A binder at this site on bacterial holo-[acyl-carrier-protein] synthase faces a mixed chemical problem. The mostly helical surface sets positively charged arginines beside tryptophans and phenylalanines, so a partner must accommodate both charge and greasy aromatic rings within a small area.

Target sequence: MITGIGVDIIQLRRIKNAIERWQERFISRVYTQGEINYCRRQKMEFIHFAARFAAKEATMKALGRRVGWENIEIINDERGKPSIKLSDGVRGVAMEQQAEKIFLSLSHDGAYAIAQVVTTK

Starting binder, a 125-residue nanobody: QVQLVETGGGLVQTGGSLRLSCKASGRTISDLVMGWFRQAPGKERDFVAKISSSGGSTTYADSVKGRFTISRDNASNMVYLLMNNLKPEDTAVYYCAAAGLEEDPDGELVLYLYWGQGTQVTVSS

The predicted pose of the binder on its target:
């Protein structure tokens, strides 16, 4: 049973400009070290940073609760498939929202990245 | 990068008024959404008000609507919070905050990247 839906779309330029303007202050506020390492290995790193930002926003919308961007980590498997990992401190919020499973889809086109999140029992 | 310093806090009686000021230094804040937050003892930090980069759009917490006014002066890199008809429940440390992303007119969620150290407001009964 679906318990939450969230979607977020973001201009790549907004994320690129924030990273260039604020550098590590912005990056460390939003992304985990694992995410930073993954994004910086990619040819078009700003797409991956922007997609992750959108995924974190979409997750908070699906949960109906703000939990901090760094507490929502996007993890890629060896084939590059993304999924969401919540920090231990945020799992209580997910349980309150009956979000036992969290599904993620990412896409980008032109100047935008989009993320959709569905939560289920 | 951006340093935010709040001033104007103090002790005031119920029904009184205060005007808080937030001076930004290091970089201009004229293109950023700015906000005021407050934290009462033993409670989490609560949203008070936010203002668009141009000053044309403002949003307030329900508990302060009609009593508080947020404003800005981009030429002097300042943000203000005028607090009228103060109540004991308004007692808190008040923080100024600056957004870390370019303004999204349709976005409701704001990532506040920079915070001031806060100024104490105490409302006596």

Residues are numbered sequentially along each chain, not by an antibody scheme. Every structure and binding effect described here was computed, and none was measured. Each trial mutated the incumbent, the best design up to that point, and was judged against it.

## Trial 1: G100N/L109M

In the binder's CDR3, Gly100 made a backbone hydrogen bond to the target's Trp22, while Leu109 lay against the target's Glu57 and Arg66. The incumbent was predicted to remain by far the better binder. The variant could not be placed reliably. Crowding at the former glycine was a possible cause, but the two mutations could not be separated.

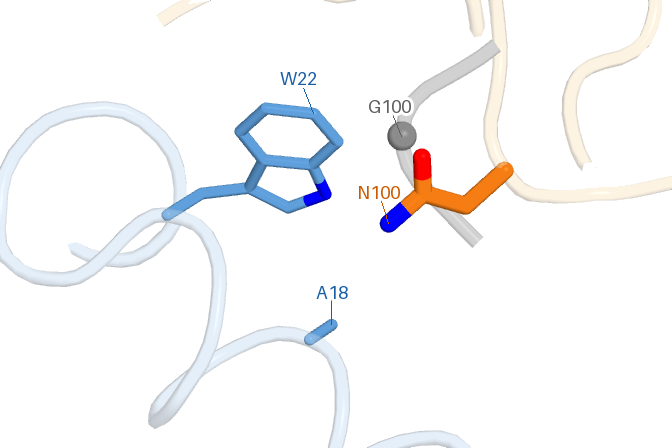
G100N near the target's Ala18 and Trp22, with the variant laid onto the earlier pose; in close-ups the old side chain is gray, the new one orange and the target's residues blue. Here and below, any dashes link polar atoms that lie close in one sampled model; only those that persist from model to model count as bonds in the text.

## Trial 2: L111M

Leu111 of the binder's CDR3 rested against the target's Phe53 and Trp69. Carrying methionine there, the binder was greatly impaired in predicted binding, and its position on the target became uncertain. Since methionine is also hydrophobic, this aromatic patch probably depended on leucine's compact, branched shape as well as its greasiness.

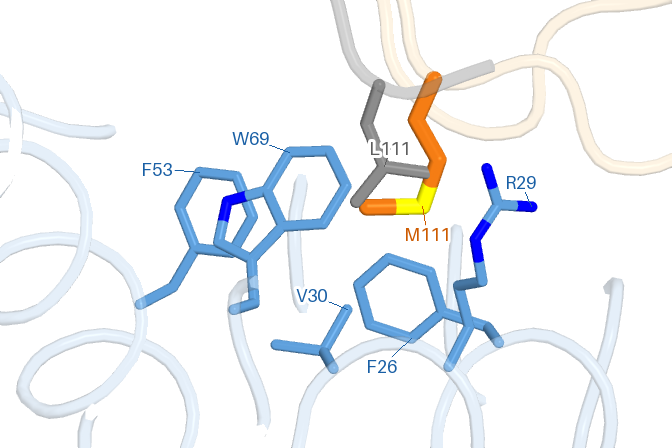
L111M with the target's Phe26, Arg29, Val30, Phe53 and Trp69.

## Trial 3: D31I/L113F

The binder's Asp31, in CDR1, formed a salt bridge with the target's Arg21. Leu113, in CDR3, nestled among the target's Trp22, Arg25, Phe26 and Arg29, with a backbone hydrogen bond to Arg25. With both mutations, the binder was expected to bind far less avidly. No dependable complex emerged. Losing the salt bridge, forcing a ring into leucine's space, or both could have been responsible.

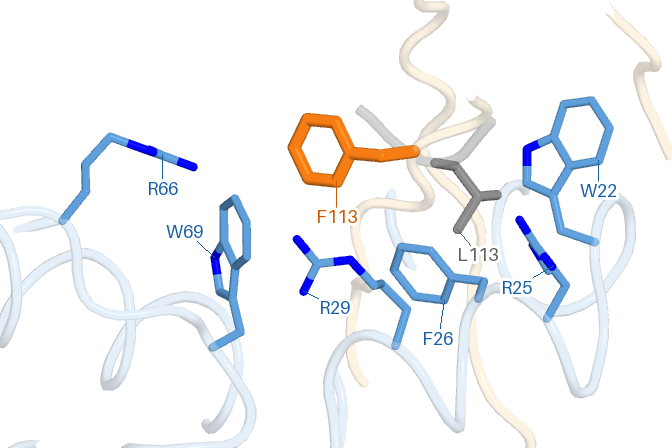
L113F, laid onto the earlier pose, near the target's Trp22, Arg25, Phe26 and Arg29.

## Trial 4: G100I

This mutation changed only the binder's Gly100, the backbone partner of the target's Trp22. The incumbent was predicted to outperform the variant by a wide margin, and no convincing binding geometry was found. Glycine lets a backbone approach closely and adopt unusual angles, and adding a side chain probably took away one or both freedoms.

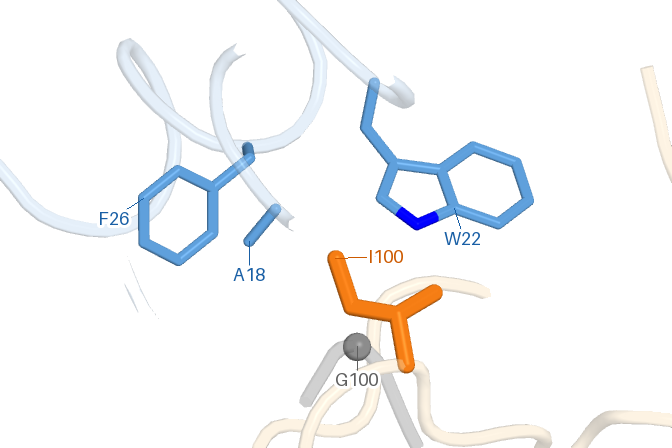
G100I beside the target's Ala18, Trp22 and Phe26.

## Trial 5: L32K/L113F

The binder's Leu32, in CDR1, leaned on the target's Trp22, and Leu113 touched the same ring along with Arg25, Phe26 and Arg29. Carrying this pair, the binder was severely impaired in modelled binding. Its placement was unresolved. Lysine may have fitted poorly against the tryptophan and added charge near arginines, but L113F was also present, so neither mutation could be singled out.

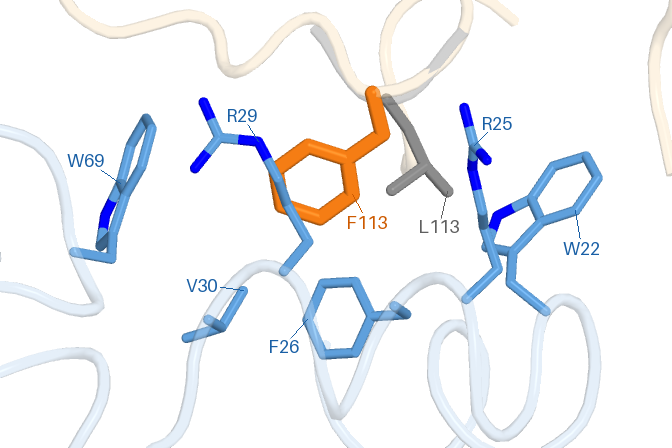
L113F, laid onto the earlier pose, with the target's Trp22, Arg25, Phe26, Arg29, Val30 and Trp69.

## Trial 6: L111E

Glutamate replaced the binder's Leu111, which contacted the target's Phe53 and Trp69. With L111E, the binder was expected to hold the target much more weakly, and it had no well-defined seat. Like methionine, glutamate lacked leucine's shape, and it probably paid a further price for burying a charge among aromatic rings.

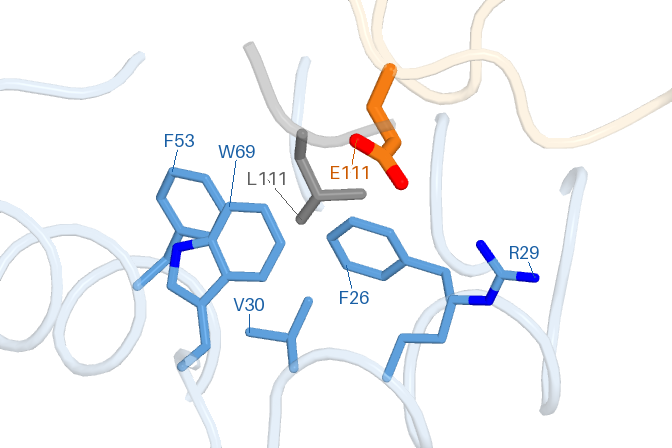
L111E with the target's Phe26, Arg29, Val30, Phe53 and Trp69.

## Trial 7: R27N

The binder's Arg27, in CDR1, sat close to another positive charge, the target's Arg21. With asparagine in its place, the variant was predicted to outperform the incumbent. Asn27 hydrogen-bonded to Arg21 and lay against the target's Trp22, although the binder's Glu102 lost its packing against the target's Asn17. Exchanging repulsion for a neutral polar contact was the likely benefit. R27N was carried forward.

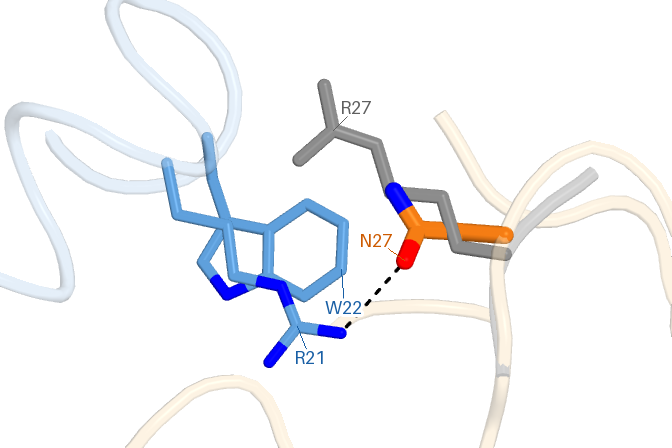
R27N beside the target's Arg21 and Trp22.

## Trial 8: G100D/E103D

Both mutations fell in the binder's CDR3, where Gly100 bonded through its backbone to the target's Trp22 and Glu103 only grazed the target's Arg14. Carrying them, the binder fell far below the incumbent in predicted binding. No trustworthy arrangement was obtained. Given G100I, loss of the glycine was the stronger suspect, though E103D was never tested alone.

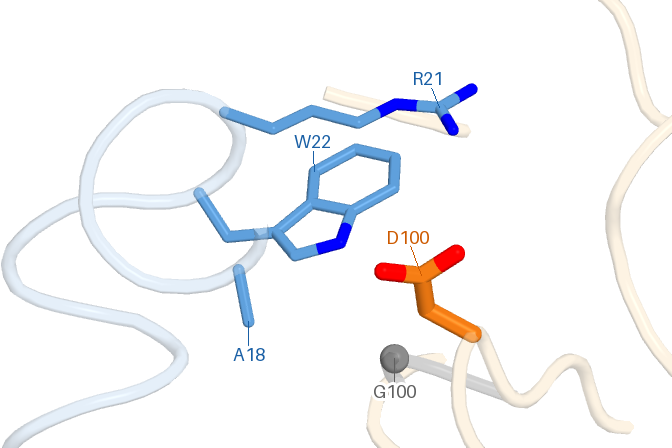
G100D, laid onto the earlier pose, near the target's Ala18, Arg21 and Trp22.

## Trial 9: G100W

Tryptophan replaced the binder's Gly100 at its backbone contact with the target's Trp22. With G100W, the binder was expected to bind much less avidly, and the model could not settle on a complex. Any benefit from aromatic stacking apparently failed to compensate, again suggesting little tolerance for a side chain here.

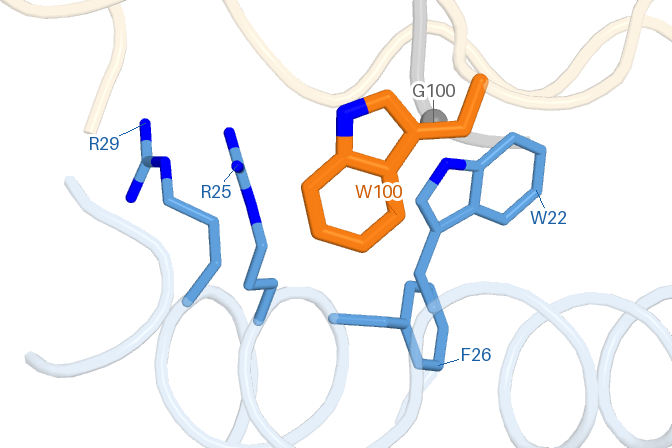
G100W with the target's Trp22, Arg25, Phe26 and Arg29.

## Trial 10: L101Y/L111A

In the binder's CDR3, Leu101 touched the target's Arg14, Phe26 and Phe53, while Leu111 now contacted Phe26 as well as Phe53 and Trp69. The incumbent was predicted to stay much the stronger binder. The variant's orientation was left in doubt. Tyrosine may have crowded the shared hydrophobic patch and alanine may have left a gap, but their effects were not isolated.

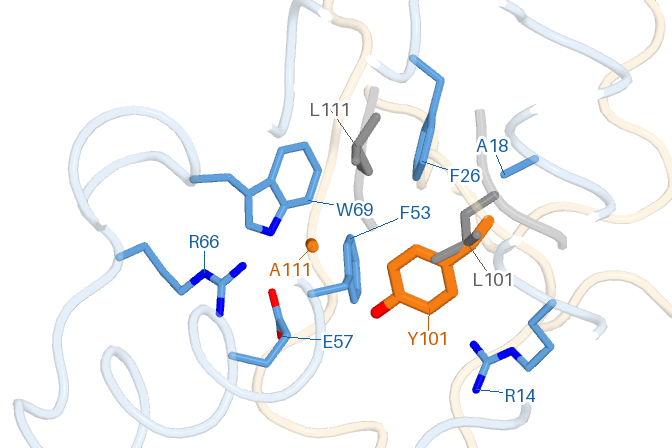
L101Y/L111A among the target's Arg14, Phe26, Phe53 and Trp69.

## Trial 11: L113S

The binder's Leu113 filled the space between the target's Trp22, Arg25, Phe26 and Arg29. Carrying serine instead, the binder suffered a large loss of computed binding and could not be positioned with any assurance. Serine could in principle keep the backbone hydrogen bond to Arg25, so the loss of leucine's close hydrophobic fit was the likelier cause.

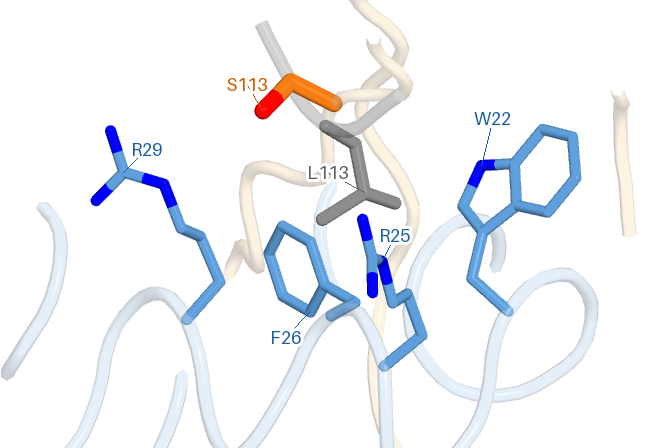
L113S, laid onto the earlier pose, with the target's Trp22, Arg25, Phe26 and Arg29.

## Trial 12: L32W

This mutation enlarged the binder's Leu32, which lay against the target's Trp22. With L32W, the binder was expected to grip the target far less tightly. No credible binding mode remained. Together with the earlier lysine variant, this suggested that the spot suited a modestly sized nonpolar side chain.

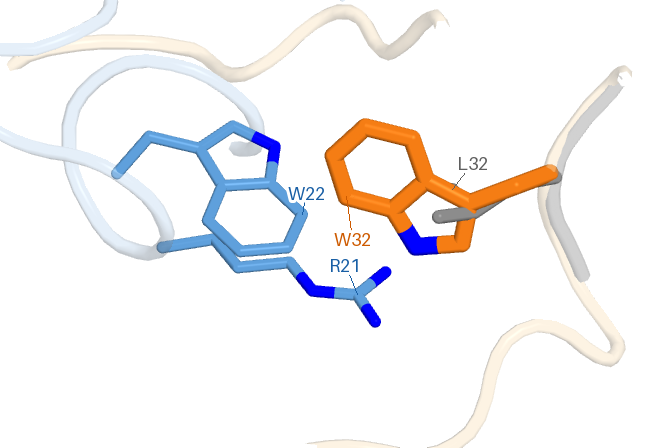
L32W, laid onto the earlier pose, beside the target's Arg21 and Trp22.

## Trial 13: Y112E

The binder's Tyr112, in CDR3, made only glancing contact with the target's Arg29. The incumbent was predicted to remain the better binder. The variant adopted a different pose, in which Glu112 merely brushed the target's Glu100 and formed no salt bridge to Arg29. The contacts did not explain the loss, though an aromatic ring here may have helped support the loop.

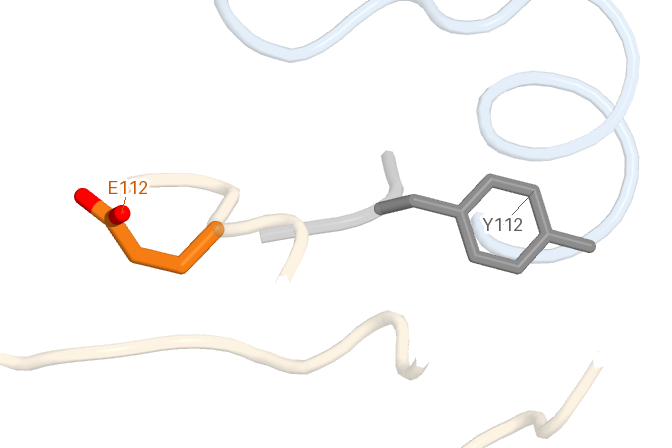
Y112E, with the old binder laid onto the new pose and no target residue close enough to be drawn.

## Trial 14: D104E

The binder's Asp104, in CDR3, lay against the target's Arg14 and formed a salt bridge with it. Carrying glutamate, the binder was improved in predicted binding relative to the incumbent. Glu104 kept the same contacts, so they alone did not account for the gain. Its extra methylene may have allowed a more comfortable salt bridge. D104E joined R27N in the incumbent.

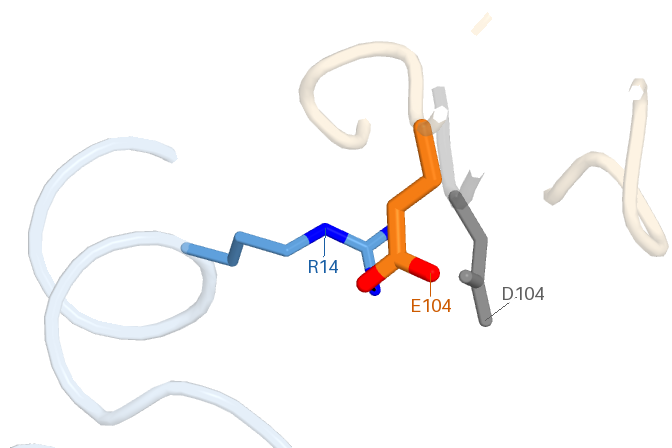
D104E beside the target's Arg14.

## Trial 15: Y112W/Y114F

In the binder's CDR3, Tyr112 skimmed the target's Arg29, and Tyr114 rested on the target's Trp22 and Arg25. With both mutations, the binder was expected to bind more avidly than the incumbent. Trp112 and Phe114 retained those contacts, and the binder's framework residue Gln1 gained a hydrogen bond to the backbone of Trp22. A subtle adjustment of fit was plausible, but neither mutation could be credited individually. Both were kept.

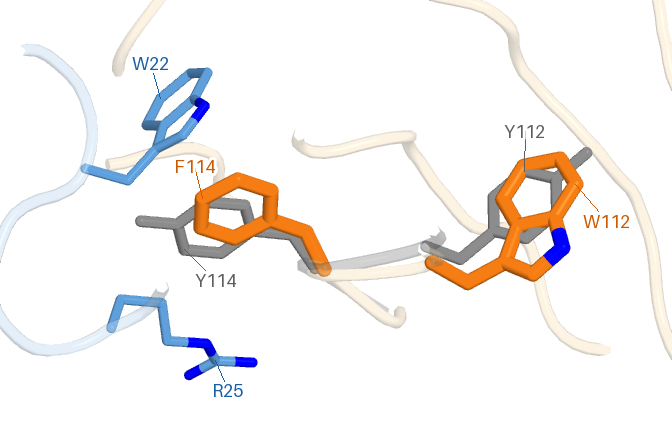
Y112W/Y114F with the target's Trp22 and Arg25.

## Trial 16: T28I/G100L

The binder's Thr28, in CDR1, made a backbone hydrogen bond to the target's Arg21, and Gly100 made one to the target's Trp22. The incumbent was predicted to bind far better than this variant, for which no reliable complex was found. The result matched every other replacement of Gly100, leaving the effect of T28I unknown.

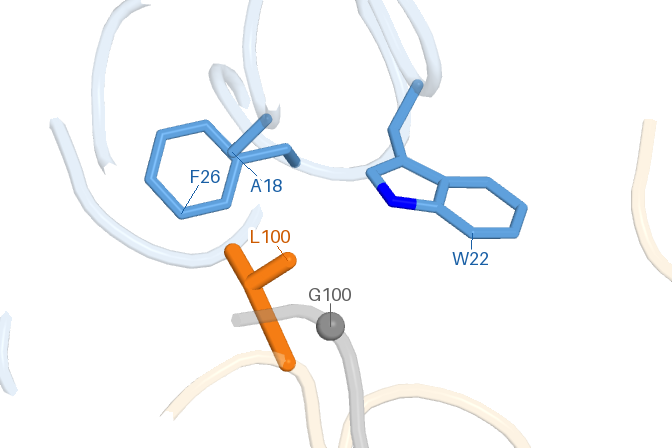
G100L near the target's Ala18, Trp22 and Phe26.

## What the predictions favored

The best design carried R27N/D104E/Y112W/Y114F. It was predicted to bind far better than the starting nanobody, with moderate confidence in the modelled interface.

Final sequence: QVQLVETGGGLVQTGGSLRLSCKASGNTISDLVMGWFRQAPGKERDFVAKISSSGGSTTYADSVKGRFTISRDNASNMVYLLMNNLKPEDTAVYYCAAAGLEEEPDGELVLWLFWGQGTQVTVSS

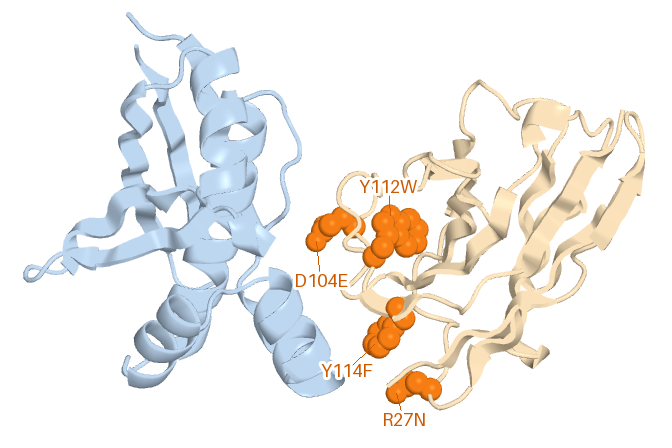
The whole final complex, with the target pale blue, the binder pale orange and the side chains that differ from the start as orange spheres.

The predictions favored a closely fitted hydrophobic core, with the binder's Leu32, Leu101, Leu111 and Leu113 covering the target's Trp22, Phe26, Phe53 and Trp69. Single mutations supported leucine at 32, 111 and 113, whereas Leu101 and the neighboring Leu109, which ended up against Phe53, were changed only in pairs. Binder position 100 favored glycine, with its backbone bonded to Trp22. Aromatic side chains suited positions 112 and 114.

Around that core, the target's arginines favored acidic or neutral polar partners. The binder's Asn27 and Asp31 engaged Arg21, Glu102 paired with Arg13, and glutamate was preferred to aspartate at 104, opposite Arg14. The predictions argued against a positive charge facing Arg21, a side chain at binder position 100, an acid at 111 or 112, and changes to the size or shape of the core leucines, even one as mild as methionine at 111.